Mutations in a minibinder against a bacterial PilT domain protein

The target is a bacterial PilT protein domain protein.

Target sequence: MGAASAGSALAFIDTNIWLYAFSTSQEKLKSQRAKGLIRGTPQIALSTQVVNEVSVNMLRKFQADEQAIRKLIRSLYRKYLIVELNRSILLHASDLRSAYHVSYWDSLIIASALAVGATTLYTEDLQDGLIINSQLTIVNPMKAVIQS

Starting binder sequence: GSESEEELEEEIAKASKEIKKLYKKAEKVLEKIIKALKKGEEVKDIWEKVEEFEKYYKKGSKLAAKYKLYELHRKQQGVIDEIETVEDILDAQ

Computed backbone of the complex, before any changes:
Amino acid sequence: MGAASAGSALAFIDTNIWLYAFSTSQEKLKSQRAKGLIRGTPQIALSTQVVNEVSVNMLRKFQADEQAIRKLIRSLYRKYLIVELNRSILLHASDLRSAYHVSYWDSLIIASALAVGATTLYTEDLQDGLIINSQLTIVNPMKAVIQS
Amino acid sequence: GSESEEELEEEIAKASKEIKKLYKKAEKVLEKIIKALKKGEEVKDIWEKVEEFEKYYKKGSKLAAKYKLYELHRKQQGVIDEIETVEDILDAQ
Repeated sequence: MGAASAGSALAFIDTNIWLYAFSTSQEKLKSQRAKGLIRGTPQIALSTQVVNEVSVNMLRKFQADEQAIRKLIRSLYRKYLIVELNRSILLHASDLRSAYHVSYWDSLIIASALAVGATTLYTEDLQDGLIINSQLTIVNPMKAVIQS
Repeated sequence: GSESEEELEEEIAKASKEIKKLYKKAEKVLEKIIKALKKGEEVKDIWEKVEEFEKYYKKGSKLAAKYKLYELHRKQQGVIDEIETVEDILDAQ
């Protein structure tokens, strides 16, 4: 067997995709696509920044109680690879802001994805098709999934 | 060169063994948790056992991520389903 991980490259999934997946009443089509993407992606990463952003949105927008937040955090950490922000990632994000025209918070998402060795970053908020450092391809799954 | 590749291969093999050991320890704690539930032990005491499960499980998963041994982690789906069922039962009490 010559292929490592059977072609299952690591994908990093950004906050809005998670929020679509957890919503049952808003953006039904995007919700279904996000759930399908997560189910169909063998190896998923996200960062502590993404966990925080999802948690805040669950509290504010979905009226989740703290029991639900605790359950969410435990489940995410058990199921997926969680990248912890650290000094190396923060410094790399600064380099990325200098090299690419990306926001502060987007640079941290990109740096986290690069640090964990992801080759795809699924997000709605960056330029679809952009390739960072010859490693990471930005994919908007709300566009690519619709075409099939 | 060649010596560095051999050292890395040995390191990965040792990591694989340790990951399996840690996941096995987590499974044994899960067995204790299920038994504690059946005996009607206090919810607080069962949550302490859940934290012990989490210690081993998290350590194994961190090591699997470090060495990109994702298949070992993926095999834990059944264990994850069981601990989350336990937590749903605990939350209902």

All structures and binding effects here come from computed models of the complex, not from measurements.

1. Q: How does mutating the binder's aspartate 91 to lysine rate for binding? A: Harmful, the prediction says. Asp91 hydrogen-bonds to and rests against target Gln67, whereas the variant cannot be placed reliably. A positive charge may be unwelcome near this lysine- and arginine-rich target helix.

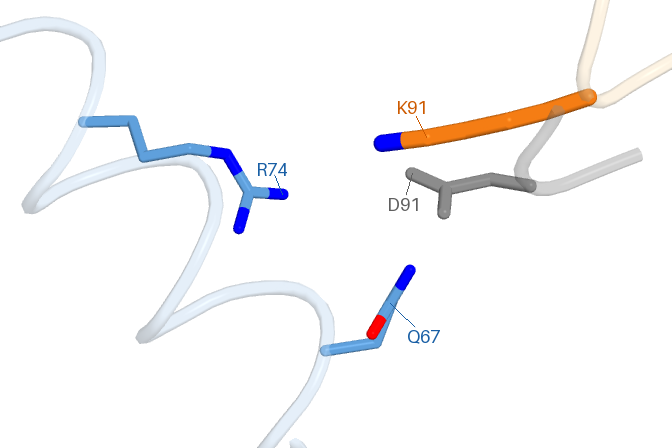
Aspartate 91 to lysine near target Gln67 and Arg74, with the old side chain gray, the new one orange and target residues blue. Here and below, any dashes link polar atoms that lie close in one sampled model; only those that persist from model to model count as bonds in the text.

2. Q: Would tyrosine 70 to isoleucine make a stronger or weaker binder? A: Weaker, as modelled. Tyr70 lies against target Gln43, and without it no dependable arrangement emerges. A short, branched side chain may not reach as the ring does.

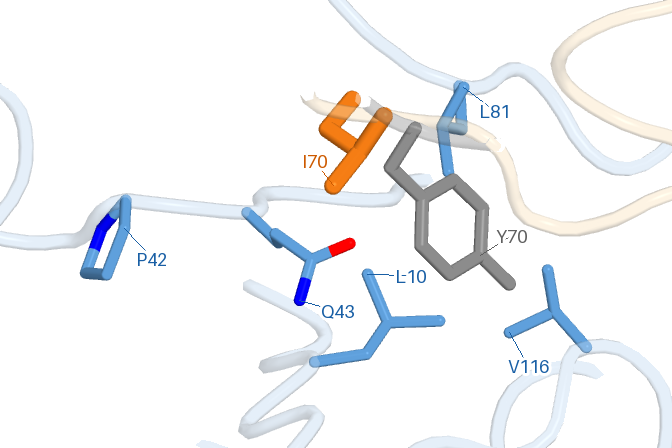
Tyrosine 70 to isoleucine, with target Leu10, Gln43, Leu81 and Val116.

3. Q: Are lysine 25 to arginine, isoleucine 80 to glutamate and isoleucine 83 to leucine together likely to make the binder stickier? A: No, it is predicted to be less sticky. Lys25 has no steady target contact, but both isoleucines touch target Arg78, and Ile80 also meets Lys79. The variant's placement is uncertain, and no single mutation can be blamed.

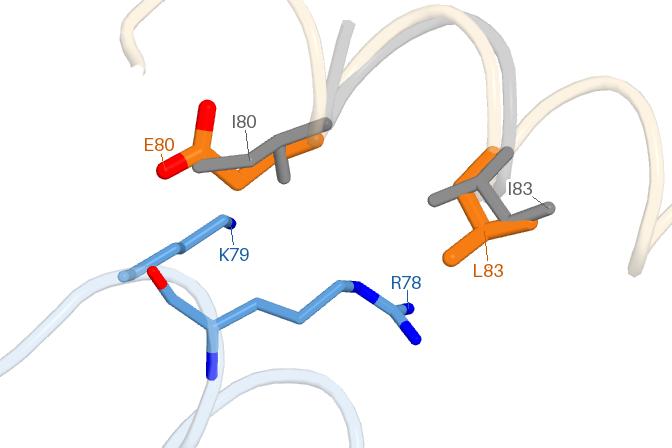
Isoleucine 80 to glutamate and isoleucine 83 to leucine, with target Arg78 and Lys79.

4. Q: Is the interaction reinforced by combining alanine 65 to isoleucine, glutamate 84 to glycine and aspartate 88 to isoleucine? A: No, it is predicted to be severely undermined. In the parent sequence, Ala65 touches target Leu81, Glu84 hydrogen-bonds to target Ser75, and Asp88 forms a salt bridge with target Lys71. The variant yields no trustworthy complex. Lost polar contacts and a helix-loosening glycine could both contribute.

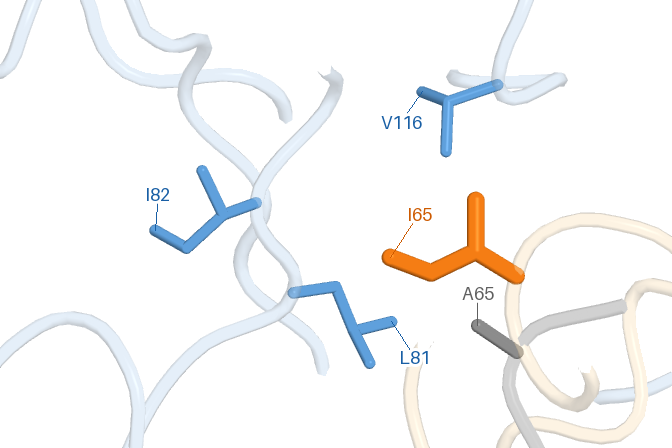
Alanine 65 to isoleucine, with target Leu81, Ile82 and Val116.

5. Q: Which label fits isoleucine 83 to glutamine: beneficial, detrimental or neutral? A: Detrimental, by prediction. Ile83 leans on target Arg78, while the variant has no clear binding position. The arginine's hydrocarbon stem may prefer a nonpolar neighbour.

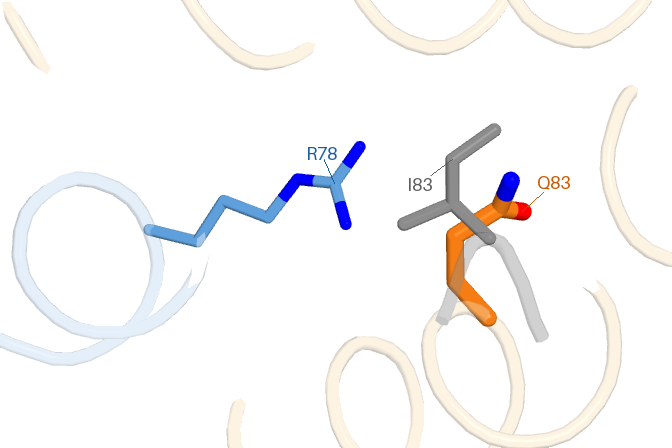
Isoleucine 83 to glutamine beside target Arg78.

6. Q: How does the binder's arginine 74 to lysine rate? A: Neutral, most likely, in the model. The arginine only grazes target Pro42 and Gln43, and lysine grazes Pro42. Keeping the charge at a marginal contact plausibly changes little. The starting design remains the parent sequence.

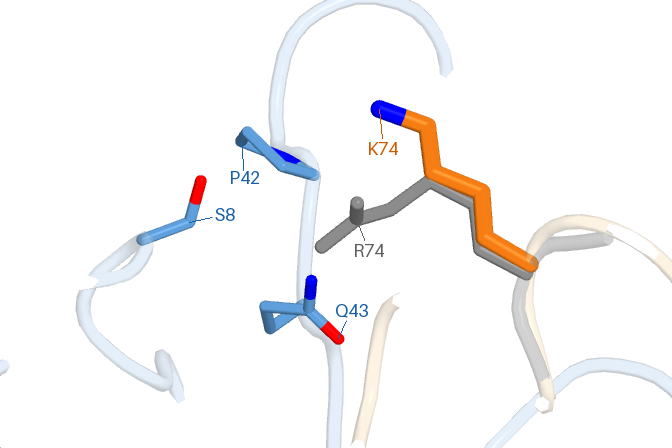
Binder arginine 74 to lysine, with target Ser8, Pro42 and Gln43.

7. Q: Would lysine 58 to isoleucine give a stronger or weaker binder? A: Much stronger, as predicted. Lys58 has no steady partner, but Ile58 sits against target Tyr77, probably offering the ring a nonpolar surface. Elsewhere, Lys62 gains a salt bridge with target Glu84, and Lys68 and Tyr70 reach target Gly117 and Leu10 respectively, while Asp91 stops resting on target Gln67. This variant becomes the parent sequence.

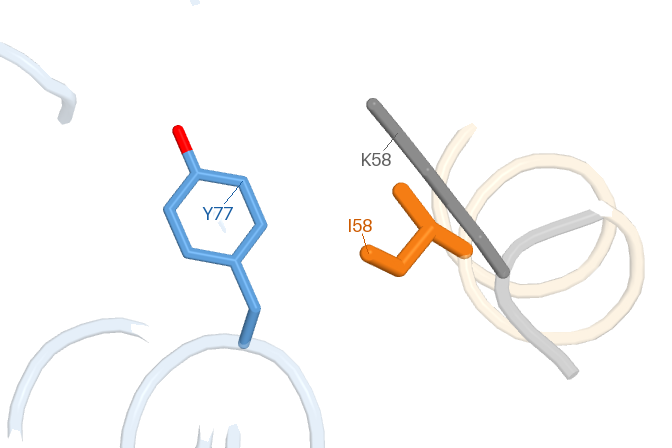
Lysine 58 to isoleucine beside target Tyr77.

8. Q: Is tyrosine 70 to phenylalanine likely to make the binder stickier? A: No, far less sticky in the model. Tyr70 touches target Leu10, Gln43 and Leu81 and hydrogen-bonds to the backbone of Val116. Phenylalanine keeps only the first two contacts, suggesting that the hydroxyl anchors the ring.

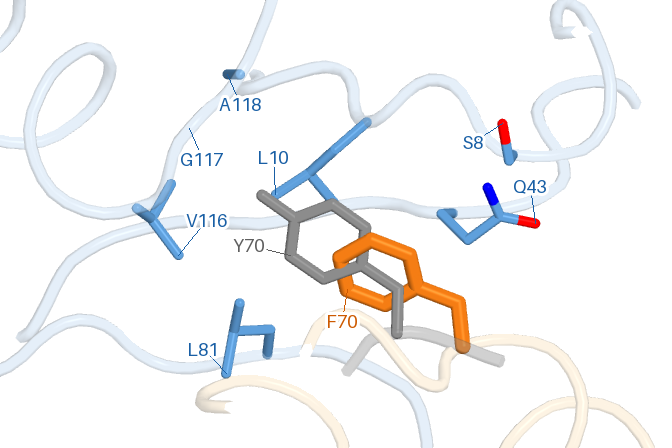
Tyrosine 70 to phenylalanine, with target Leu10, Gln43, Leu81 and Val116.

9. Q: Does histidine 73 to tyrosine reinforce the interaction? A: No, it greatly undermines predicted binding. Both rings touch target Tyr80 and Leu81, but backbone hydrogen bonding moves from target Arg78 to Lys79 and Tyr80. New salt bridges appear elsewhere, so the contacts alone do not explain the drop.

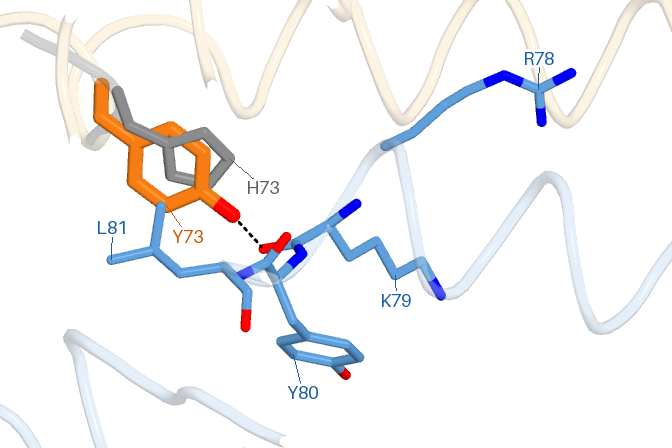
Histidine 73 to tyrosine, with target Arg78, Lys79, Tyr80 and Leu81.

10. Q: Is alanine 65 to tyrosine beneficial, detrimental or neutral? A: Detrimental, as computed. Tyr65 keeps the contact with target Leu81 and adds Leu10. However, binder Tyr70 loses Leu10, Lys68 loses target Gly117, and Tyr57 loses its hydrogen bond to the target's Arg78 backbone. The new side chain may gain contact at its neighbours' expense.

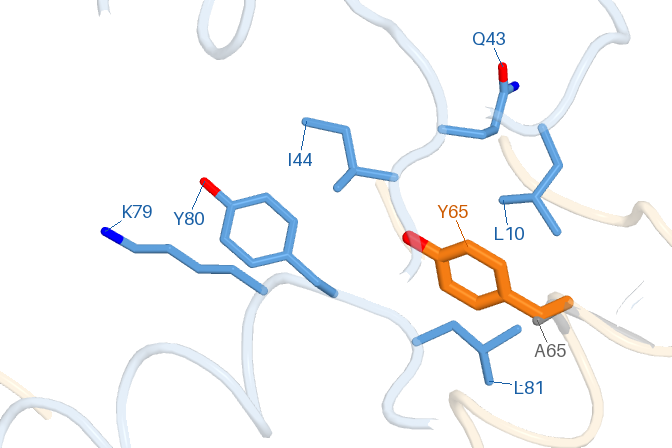
Alanine 65 to tyrosine near target Leu10 and Leu81, with the old binder laid onto the new pose.

11. Q: How do the binder's glutamate 71 to glutamine, arginine 74 to glutamine and glutamate 87 to aspartate rate together? A: Harmful, the model suggests. Position 71 skims target Gln43 either way, while position 74 goes from resting on Gln43 to brushing it and Pro42. Asp87 keeps the salt bridges to target Arg74 and Arg78 and adds one to Lys71, but His73 loses its hydrogen bond to the Arg78 backbone. This variant alone cannot separate the effects.

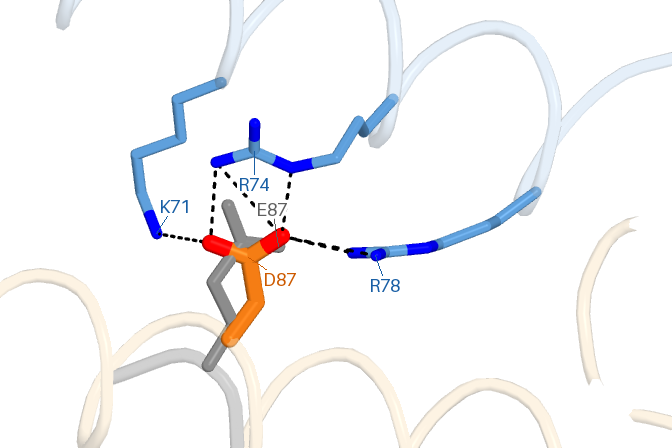
Glutamate 87 to aspartate, with target Lys71, Arg74 and Arg78.

12. Q: Would lysine 68 to valine leave the binder stronger or weaker? A: Far weaker, by prediction. Lys68, in a binder loop, lies against target Val116 and Gly117, and the variant finds no convincing fit. Valine may be too short, or its branching may strain the loop.

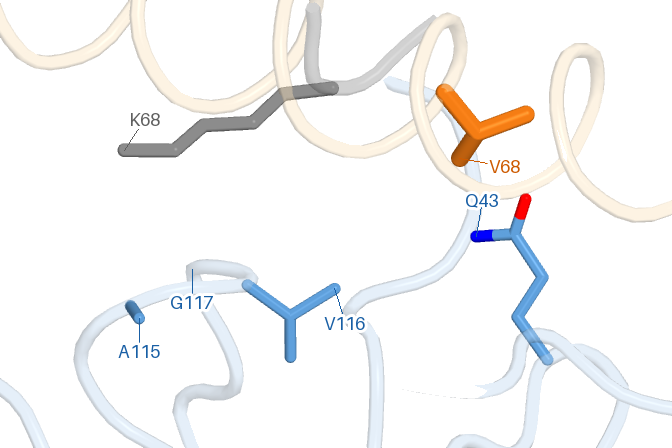
Lysine 68 to valine near target Val116 and Gly117, with the variant laid onto the earlier design's pose.

13. Q: Is glutamate 54 to glutamine likely to make the binder stickier? A: No, it is expected to be much less sticky. The salt bridge to target Arg78 gives way to a hydrogen bond and close contact. The two side chains are similar in size, so the missing charge is the probable cause.

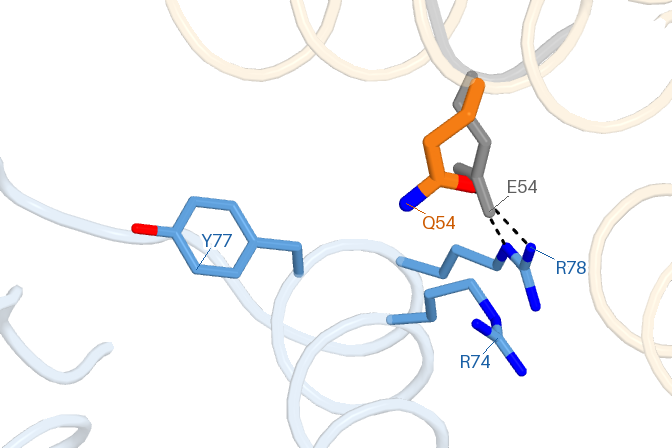
Glutamate 54 to glutamine, with target Arg74, Tyr77 and Arg78.

14. Q: Is the interaction reinforced by the binder's isoleucine 80 to tyrosine? A: No, it is sharply undermined in the model. Either residue rests on target Arg78 and Lys79, so the contacts leave this unexplained. The ring may simply be too bulky.

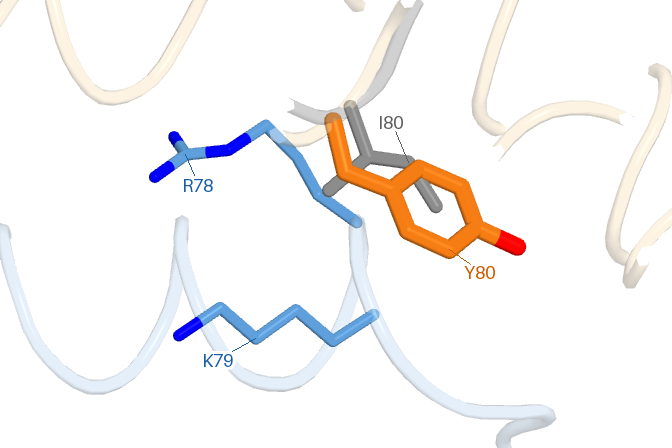
Binder isoleucine 80 to tyrosine, with target Arg78 and Lys79.

15. Q: Which label suits glutamate 87 to aspartate alone: beneficial, detrimental or neutral? A: Beneficial, as predicted. Asp87 keeps the salt bridges to target Arg74 and Arg78 and now also nestles against Arg78. Binder Glu84 settles against target Ser75, and Asp91 hydrogen-bonds to target Gln67, perhaps because the shorter acid lets the helices approach. The loss in variant 11 thus seems to involve one or both glutamines. The Asp87 variant becomes the parent sequence.

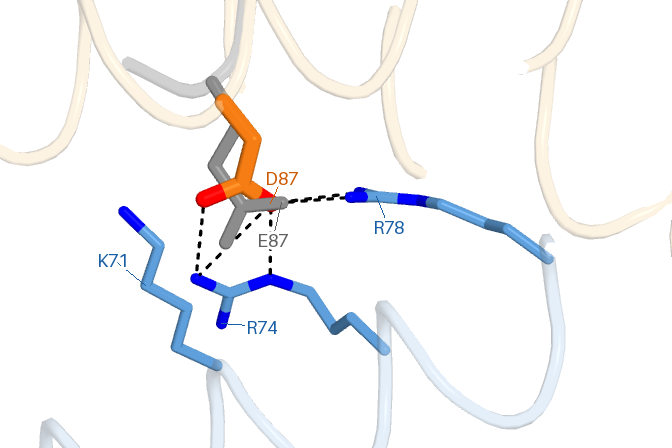
Glutamate 87 to aspartate, with target Lys71, Arg74 and Arg78.

16. Q: How does histidine 73 to phenylalanine rate? A: Very harmful to predicted binding. Phe73 keeps contact with target Tyr80 and Leu81 and adds Lys79, but binder Ile80 loses Lys79 and binder Glu84 loses target Ser75. Since tyrosine also fares badly, the site seems to favor histidine's smaller, polar ring.

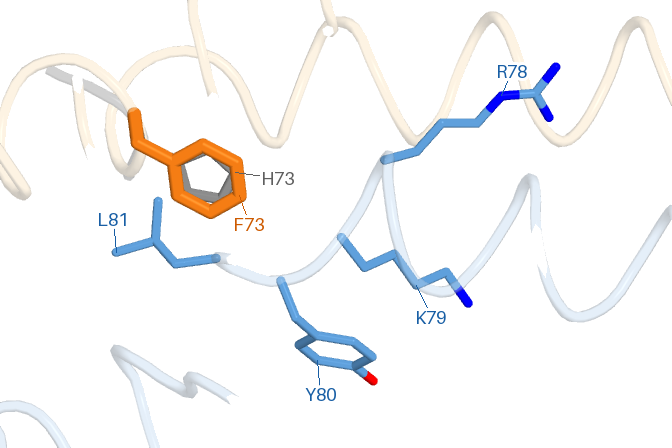
Histidine 73 to phenylalanine, with target Arg78, Lys79, Tyr80 and Leu81.

17. Q: Would glutamate 54 to aspartate, tyrosine 57 to phenylalanine and alanine 65 to phenylalanine together give a stronger or weaker binder? A: Stronger, as modelled. Asp54 keeps the salt bridge to target Arg78, and Phe57 still touches that residue without the backbone hydrogen bond. Where alanine meets only target Leu81, Phe65 also covers Leu10, Gln43 and Tyr80. The binder shifts: Glu51 pairs with target Arg74, Lys68 leaves target Gly117, and Tyr70 leaves target Leu10 and Leu81. Broader nonpolar contact may help, but the credit belongs to the set, and all three mutations are kept.

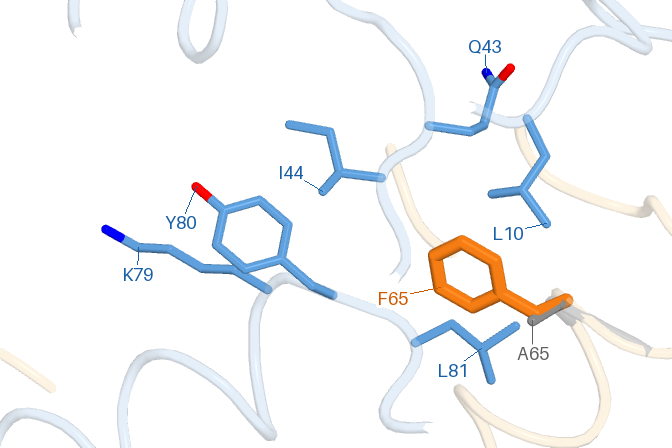
Alanine 65 to phenylalanine near target Leu10, Gln43, Tyr80 and Leu81, with the old binder laid onto the new pose.

Variant 17 is the best overall, with far better predicted binding than the start and a confidently modelled interface. It carries Asp54, Phe57, Ile58, Phe65 and Asp87.

Final binder sequence: GSESEEELEEEIAKASKEIKKLYKKAEKVLEKIIKALKKGEEVKDIWEKVEEFDKYFIKGSKLAFKYKLYELHRKQQGVIDEIETVDDILDAQ

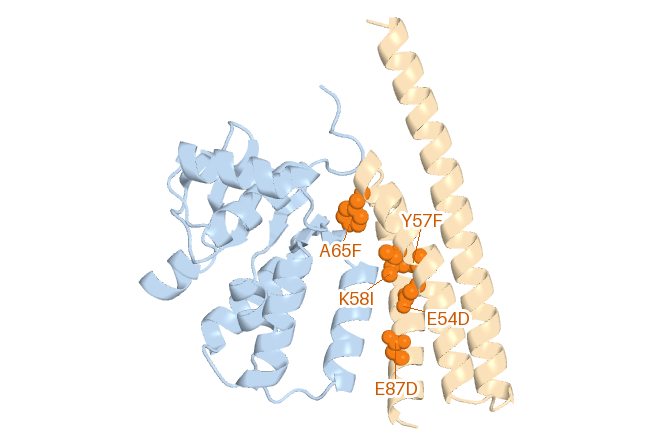
The whole final complex, with the target pale blue, the binder pale orange and side chains that differ from the start as orange spheres.

The predictions favor a binder whose second and third helices surround target Arg78, with acids at 54 and 87 for its charge, and an aromatic ring at 57 and isoleucines at 80 and 83 alongside it. At 87, aspartate is preferred to glutamate. They also favor isoleucine at 58 against target Tyr77, histidine at 73, tyrosine with its hydroxyl at 70, and lysine at 68. Phenylalanine at 65 suits the patch around target Leu10 and Leu81, at least together with Asp54 and Phe57. Binder acids at 51, 84, 88 and 91 complement the target's basic and polar helix face.

The predictions argue against neutralizing binder position 54, reversing the charge at 91, or placing glutamine at 83, valine at 68, tyrosine at 65 or larger rings at 73 and 80. An added contact does not by itself mean better predicted binding.